# Nanobody variants against a Nitrosotalea Roadblock/LAMTOR2 domain-containing protein

Target, a Roadblock/LAMTOR2 domain-containing protein from Nitrosotalea: MSIIHDNYFEFDILCNDIANLDNDVEFVAVLNHKGRVIETKARENGIDKILTMQKKEMFFMQCVLQISMNRDHDDEFGKVKSSILERERSTTLLFEFFNYVILVVSRPGLNPIQLKNSIMEKMNNIKKADLVC

Starting nanobody (VHH), numbered sequentially along the chain: QVQLQESGGGLVQAGGSLRLSCAASGNIFSISYMGWYRQAPGKEREFVAGITSRGTSYADSVKGRFTISRDNAKNTVYLQMNSLKPEDTAVYYCAANERNVIDYYWGQGTQVTVSS

Here is the predicted structure of the unmutated complex.
Amino acid sequence: MSIIHDNYFEFDILCNDIANLDNDVEFVAVLNHKGRVIETKARENGIDKILTMQKKEMFFMQCVLQISMNRDHDDEFGKVKSSILERERSTTLLFEFFNYVILVVSRPGLNPIQLKNSIMEKMNNIKKADLVC
Amino acid sequence: QVQLQESGGGLVQAGGSLRLSCAASGNIFSISYMGWYRQAPGKEREFVAGITSRGTSYADSVKGRFTISRDNAKNTVYLQMNSLKPEDTAVYYCAANERNVIDYYWGQGTQVTVSS
Repeated sequence: MSIIHDNYFEFDILCNDIANLDNDVEFVAVLNHKGRVIETKARENGIDKILTMQKKEMFFMQCVLQISMNRDHDDEFGKVKSSILERERSTTLLFEFFNYVILVVSRPGLNPIQLKNSIMEKMNNIKKADLVC
Repeated sequence: QVQLQESGGGLVQAGGSLRLSCAASGNIFSISYMGWYRQAPGKEREFVAGITSRGTSYADSVKGRFTISRDNAKNTVYLQMNSLKPEDTAVYYCAANERNVIDYYWGQGTQVTVSS
């Protein structure tokens, strides 16, 4: 097992590719299972600028816990592919990627299914040989 | 403030090659990503290739034909374009962003025209 460095995956490229899928993507992050930010991209005037550091940390932990809690039914329904929460002022998309959570926040009104599909395509383009569990 | 200057565009016959360059200047120490985008007449600007210190990414339409590379000493990114097709005709733009920031700095663009 070779998980010595968080840069083992090309997460900086992934975050940039996801952010460029649509102008309404305002925030992208890769979180580890403890909610620590591995990689992130944000718009300078995006919604993440209205959160304090404490609220951002709470939000990240809540995202990771949501994915973790949903694993309780993996035996019945398979692994979580994505989770989408539409709010009045934002849409949050979560994805599981090995032991990481990919978090995307967008403006409301996007077609979240189309965005989800595009994000999953970018995730699938990461080289399998660079993935060591 | 970051300025990007593209060069290397021109007219080339189908099957030919071109090498584009993009030199970054100004407050460049915060720049972590550089990439190439293109815009054909009447179409939206599209991603072509991107590079960071950790890796590269390519649009499916150019994978295997185009190679992005970076000379850190010169703060210059290159796009080697081989096996060019008329469909590759576009204005090619260099883009860069700072670590953790989505918004790009853009160059003025360089015209690439591929004739049959």

All structures and binding effects here were computed, and none is an experimental finding.

## 1. S32->D + V101->S + Y104->K

The predicted effect of these substitutions on binding was strongly favorable, and the variant became the parent sequence. The starting nanobody had no reliable placement on the target. Now D32 in CDR1 formed a salt bridge with target K41, despite lying near acidic E39. In CDR3, S101 grazed target K41 and A42, and K104 grazed N20. The charge pair may have helped anchor the complex, but no substitution was tested alone.

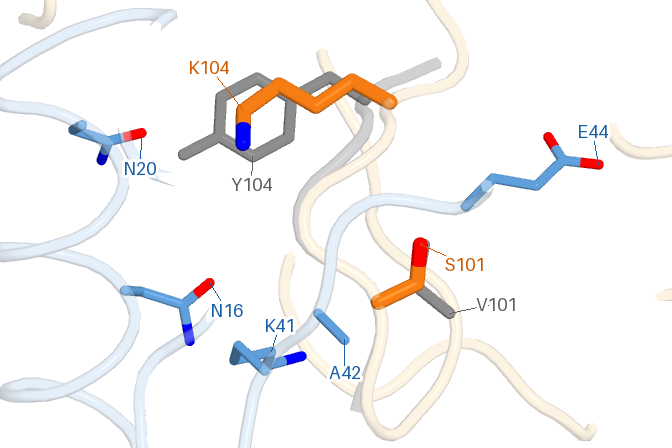
V101->S and Y104->K near target N20, K41 and A42, with old side chains gray, new ones orange and target residues blue. These views use one predicted model apiece and draw its polar contacts as dashes; only those that persist from model to model count as bonds in the text.

## 2. I51->L + T52->Y + S57->E

This CDR2 variant was expected to bind much more weakly, and its placement became uncertain. In the parent, I51 brushed target I13, T52 hydrogen-bonded to D12 while resting against D12 and I13, and S57 lay against I13 and hydrogen-bonded to D17. Tyrosine may have crowded this helix, and glutamate may have been repelled by D17.

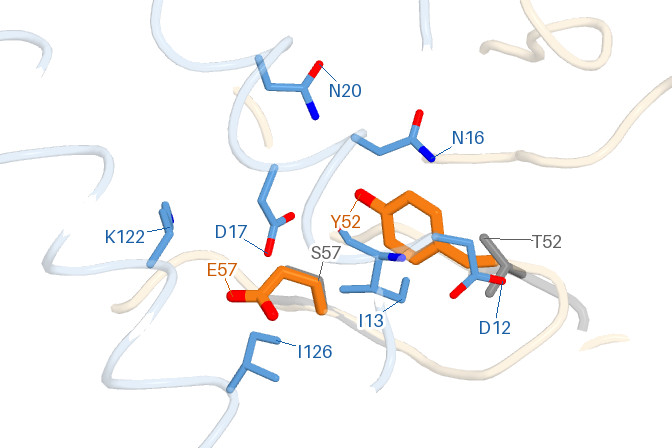
T52->Y and S57->E overlaid on the parent's pose, near target D12, I13 and D17.

## 3. D32->E + I51->V + R54->K

Next to the parent, this variant was predicted to bind worse. Binder E32 kept the salt bridge with target K41 but lay near D12 as well as E39, suggesting added repulsion from the longer side chain. In CDR2, V51 still skimmed target I13 and K54 still rested against D12, so their contacts offered no explanation.

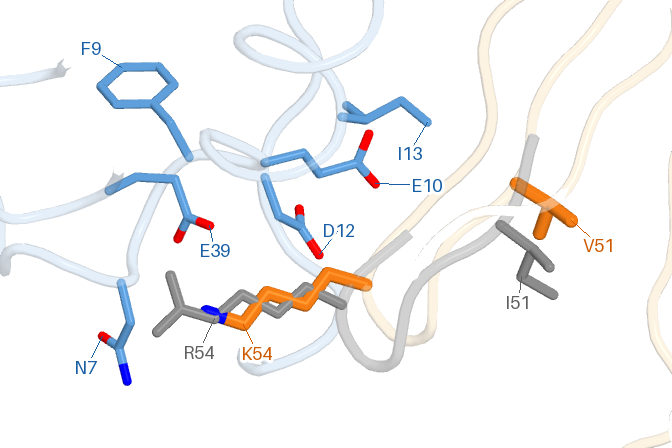
R54->K and I51->V near target D12 and I13.

## 4. Y33->M + G55->Y + N100->T

The modelled complex was much less tight than the parent's, with no dependable pose. Binder Y33 had leaned on target N16, G55 had grazed E10 and I13, and N100 had rested on T40 while forming a backbone hydrogen bond with A42. Losing the aromatic ring at 33 or adding one at 55 could have disturbed the fit.

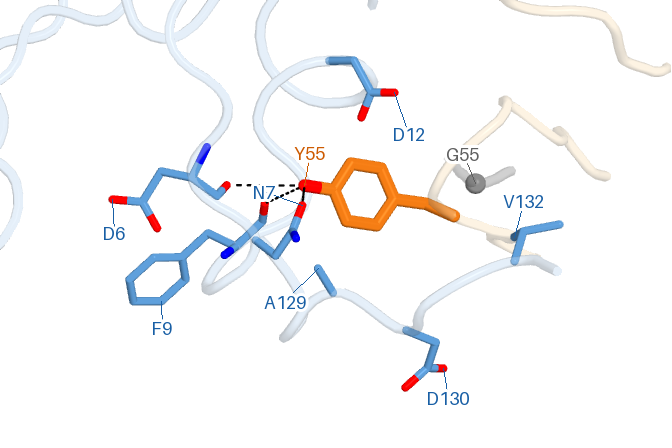
G55->Y with target F9, D12 and A129.

## 5. S101->H

The computed effect of this single substitution was strongly unfavorable, leaving the nanobody without a settled position. Binder S101 had only slight contact with target K41 and A42, yet its identity mattered. A bulky ring perhaps hindered the approach of CDR3 to that strand.

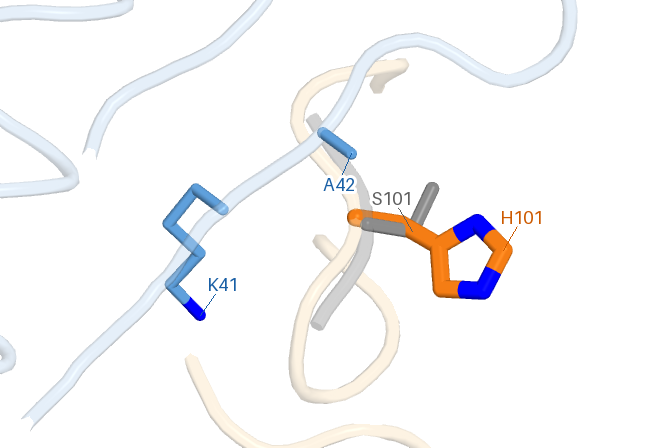
S101->H with target K41 and A42.

## 6. G55->A + R99->K + S101->V

There was reason to expect much weaker binding from this combination, which could not be placed reliably. The original residues had made only glancing contacts: G55 with target E10 and I13, R99 with K41, and S101 with K41 and A42. These did not explain the loss, although valine at 101 was shared with the poorly placed starting sequence.

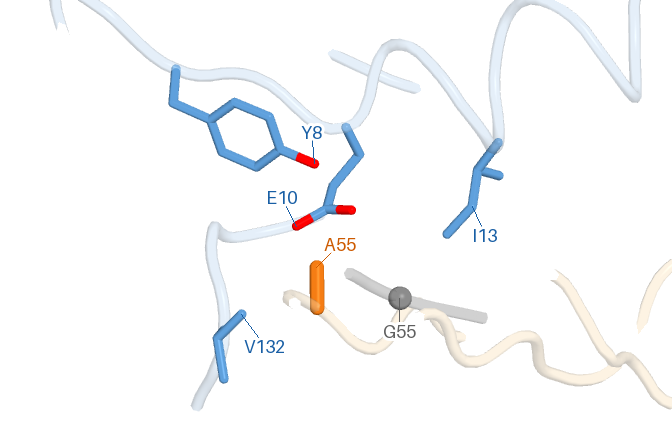
G55->A with target E10 and I13.

## 7. Y33->N + T56->V + I102->Y

Compared with the parent, this variant was predicted to bind far worse, and no clear pose emerged. Binder Y33 had rested on target N16, and T56 had skimmed I13. Binder I102 had nestled among target A19, V25, E26, K41, A42 and R43, with a backbone hydrogen bond to A42. Tyrosine may have been too large for that site, though the other substitutions could also have contributed.

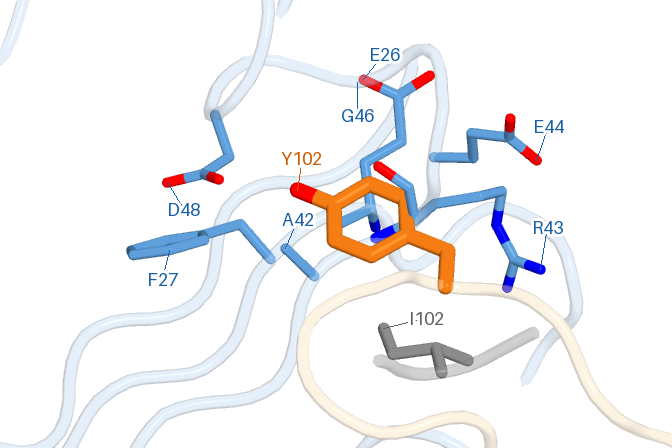
I102->Y overlaid on the parent's pose, near target E26, A42 and R43.

## 8. T56->L + N97->Q + S101->D

This variant was modelled as binding much less tightly than the parent and had no trustworthy placement. In CDR3, N97 had hydrogen-bonded to target N16, a geometry that the longer glutamine might not reproduce. Binder T56 and S101 had made only light contacts. Position 101 was again involved, but the cause was not isolated.

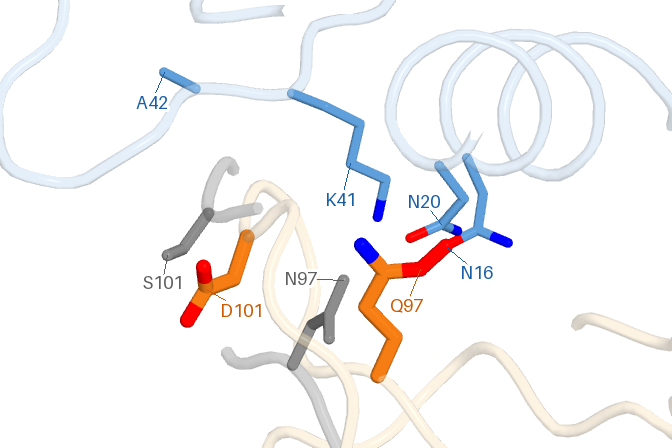
N97->Q and S101->D near target N16, K41 and A42.

## 9. G55->A

The predicted effect of this substitution alone was favorable, and it was carried into the parent sequence. Where glycine had grazed target E10 and I13, alanine sat against both, so its methyl group probably filled a small gap. Binder Y33 also gained contact with target I13, S101 gained a backbone hydrogen bond to K41, and D32 was no longer close to E39. The loss in variant 6 therefore probably involved R99->K, S101->V or both.

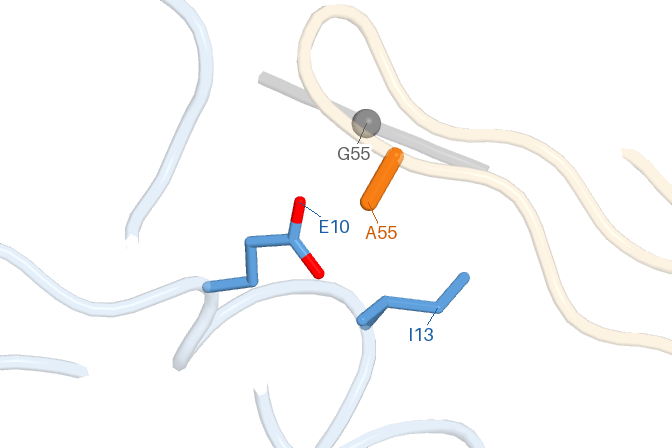
G55->A with target E10 and I13.

## 10. I51->M + E98->R + N100->G

These substitutions were expected to strengthen binding, and all three joined the parent sequence. Binder M51 still brushed target I13, and R98 retained the backbone hydrogen bond to K41. Binder G100 kept the backbone pairing with target A42 but gave up contact with T40, while N97 lost its hydrogen bond to N16. The contacts did not account for the gain. Possibly glycine eased the CDR3 conformation, or arginine suited the acidic target better than glutamate.

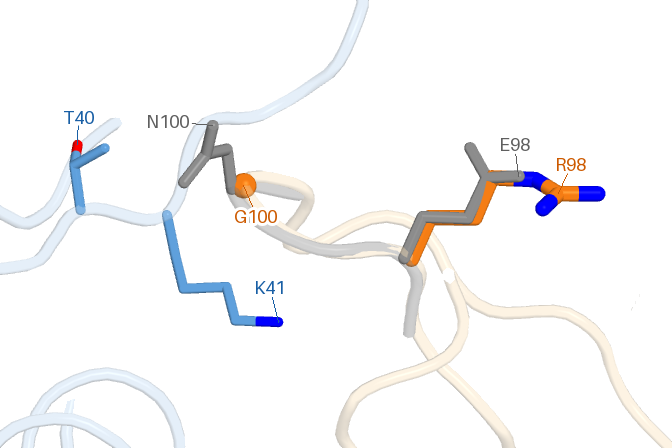
N100->G and E98->R near target T40 and K41.

## 11. Y33->Q + G50->V + N97->Y

Relative to the new parent, predicted binding was far worse and the pose was unresolved. Binder Y33 had covered target I13 and N16 and hydrogen-bonded to N20, a combination glutamine would probably struggle to supply. Binder G50 had skimmed target I13, and N97 had skimmed N16 and K41, so larger residues there may also have caused crowding.

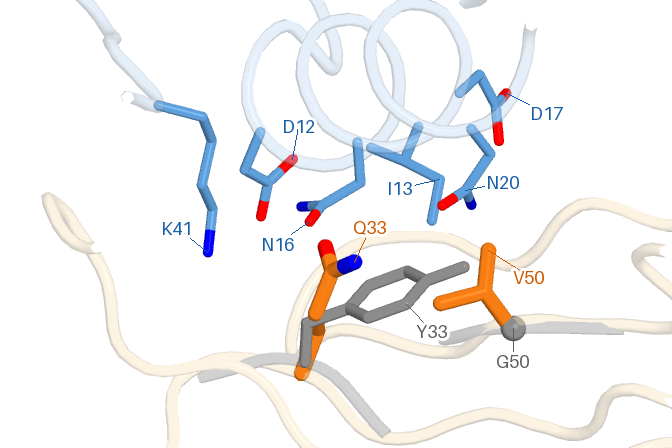
Y33->Q and G50->V overlaid on the parent's pose, near target I13, N16 and N20.

## 12. S57->Y + R98->K + D103->A

The computed complex was much weaker than the parent's and lacked a reliable arrangement. Binder D103 had lain along target R43 and E44, forming a salt bridge with R43 and a hydrogen bond to the E44 backbone despite that residue's like charge. Alanine could provide neither bond. Tyrosine may also have disrupted the S57 contact with target D17, whereas the R98 backbone bond to K41 did not obviously require arginine.

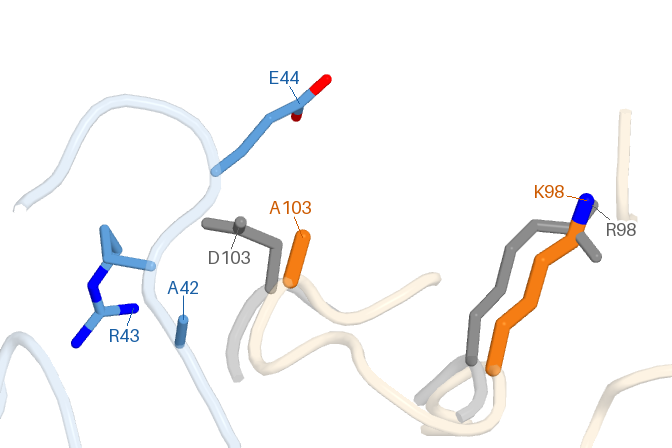
D103->A and R98->K overlaid on the parent's pose, with target A42, R43 and E44.

## 13. S57->I + R98->D + K104->T

The modelled effect on binding was strongly unfavorable, and the nanobody's position became uncertain. Isoleucine could not replace the hydrogen bond from binder S57 to target D17, and threonine was probably too short to reach N20 as K104 had. Aspartate also reversed the charge at binder position 98, beside target K41. Any of these could have contributed.

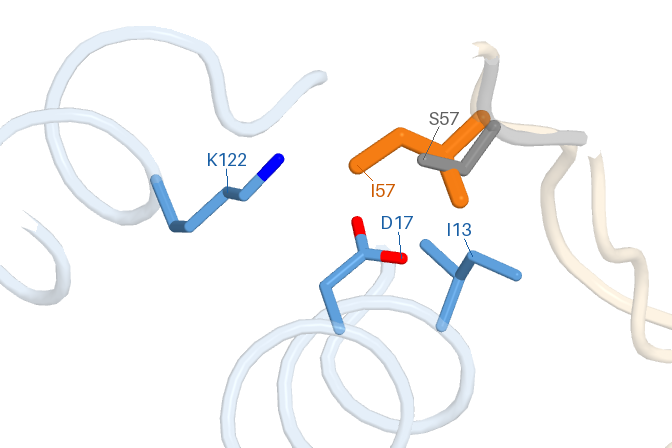
S57->I overlaid on the parent's pose, near target I13 and D17.

## 14. Y33->N + R99->K + D103->I

Much weaker binding was expected for this variant, which yielded no credible pose. It removed both the Y33 ring from the target helix and the D103 carboxylate that paired with target R43. Those losses seemed likelier causes than the conservative substitution of binder R99, which had only brushed target K41.

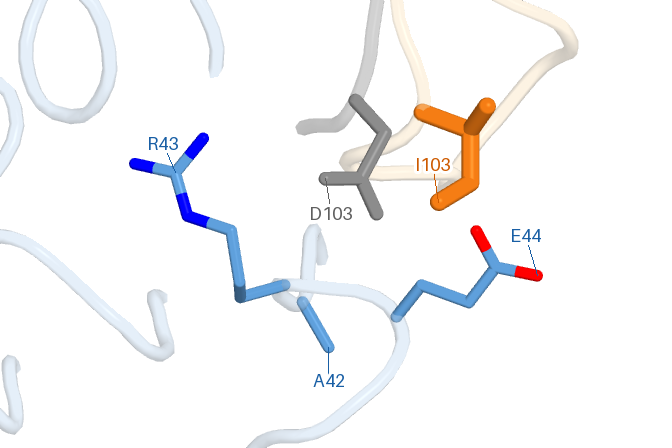
D103->I overlaid on the parent's pose, near target R43 and E44.

## 15. Y33->P + R54->N + G100->K

Beside the parent, this variant was predicted to bind far worse and could not be positioned with confidence. Binder R54 had formed a salt bridge with target D12 and a hydrogen bond to the F9 backbone, and asparagine lacked its charge and reach. Proline removed the Y33 ring and hydroxyl, while lysine added bulk where binder G100 paired with target A42.

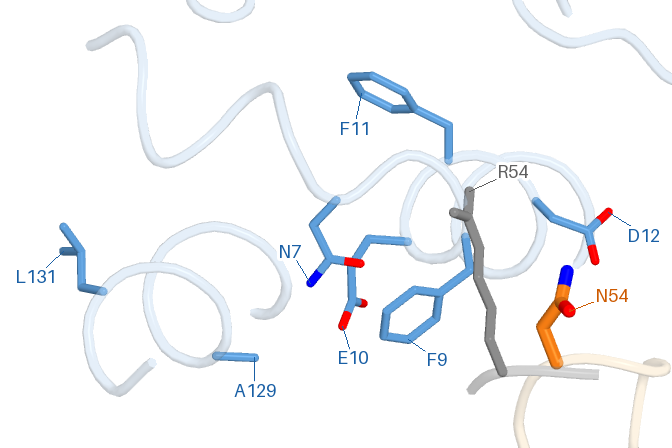
R54->N with target F9, E10 and D12.

## 16. A55->G + G100->N + S101->V

These reversions gave a complex predicted to be much less tight than the parent's, although it retained a pose. Binder G55 only grazed target E10, I13 and D130. Binder N100 regained contact with target T40, and V101 rested on E44 instead of hydrogen-bonding to K41. Elsewhere, binder N97 recovered its bond to target N16, but Y33 lost its bond to N20, R54 its salt bridge with D12, and S57 its contact with I13. The nanobody apparently sat less snugly along the helix.

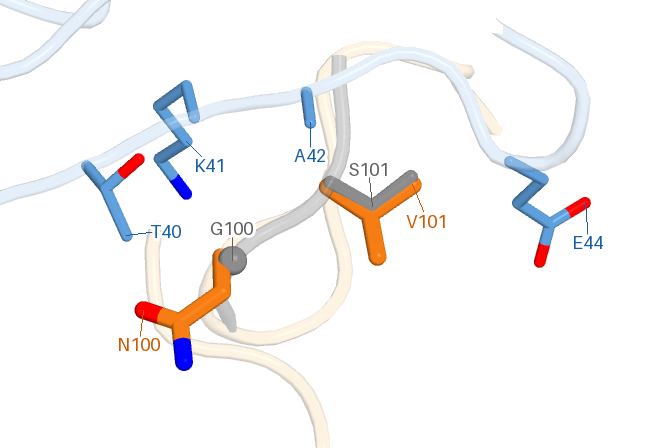
G100->N and S101->V near target T40, K41, A42 and E44.

## 17. S57->H

The computed effect of this substitution was strongly unfavorable, with no well-defined pose. Binder S57 had fitted against target I13 while hydrogen-bonding to D17. Histidine can also form hydrogen bonds, so its size or geometry was the likelier problem. That reading fitted the earlier variants with glutamate, tyrosine or isoleucine here, all larger than serine.

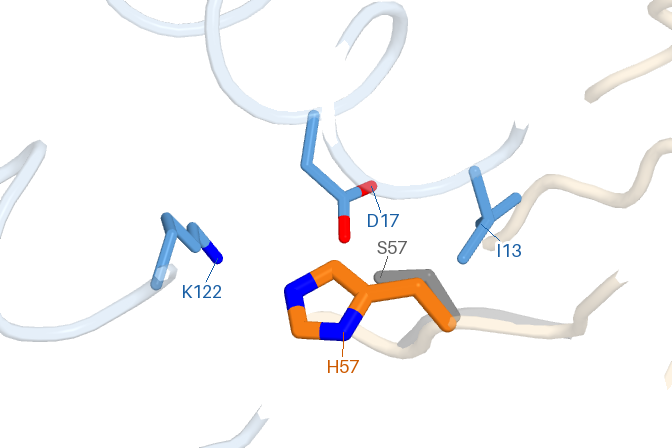
S57->H overlaid on the parent's pose, near target I13 and D17.

## The best design and what the target favored

Variant 10 was the best overall, with a confidently modelled interface and far better predicted binding than the start. It carried S32->D + I51->M + G55->A + E98->R + N100->G + V101->S + Y104->K.

Final sequence: QVQLQESGGGLVQAGGSLRLSCAASGNIFSIDYMGWYRQAPGKEREFVAGMTSRATSYADSVKGRFTISRDNAKNTVYLQMNSLKPEDTAVYYCAANRRGSIDKYWGQGTQVTVSS

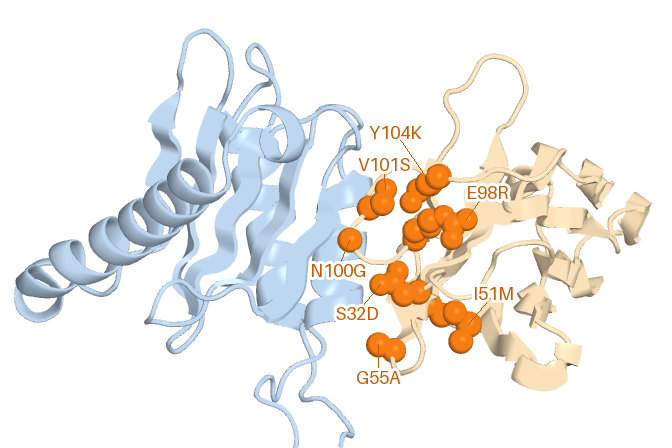
The final complex, with the target pale blue, the binder pale orange and side chains differing from the start as orange spheres.

Along the target's D12 to N20 helix, the predictions favored small CDR2 residues: threonine at 52 to bond with D12, alanine at 55 against E10 and I13, and serine at 57 to bond with D17. Binder R54 supplied a positive partner for target D12. An aromatic Y33 covered target I13 and N16 and joined framework Y37 and CDR3 K104 in hydrogen-bonding to N20.

At the target strand containing K41 and A42, the predictions favored backbone hydrogen bonds from CDR3 residues 98 and 100 to 102, with glycine at 100, serine at 101 and hydrophobic isoleucine at 102. Aspartates at binder positions 32 and 103 paired with target K41 and R43, respectively.

The clearest things to avoid were histidine at 57 or 101 and a return to glycine at 55, each supported by a single-substitution comparison. Replacing Y33, enlarging T52 or I102, and removing the charge at 54 or 103 also accompanied large predicted losses, but only in combination with other substitutions.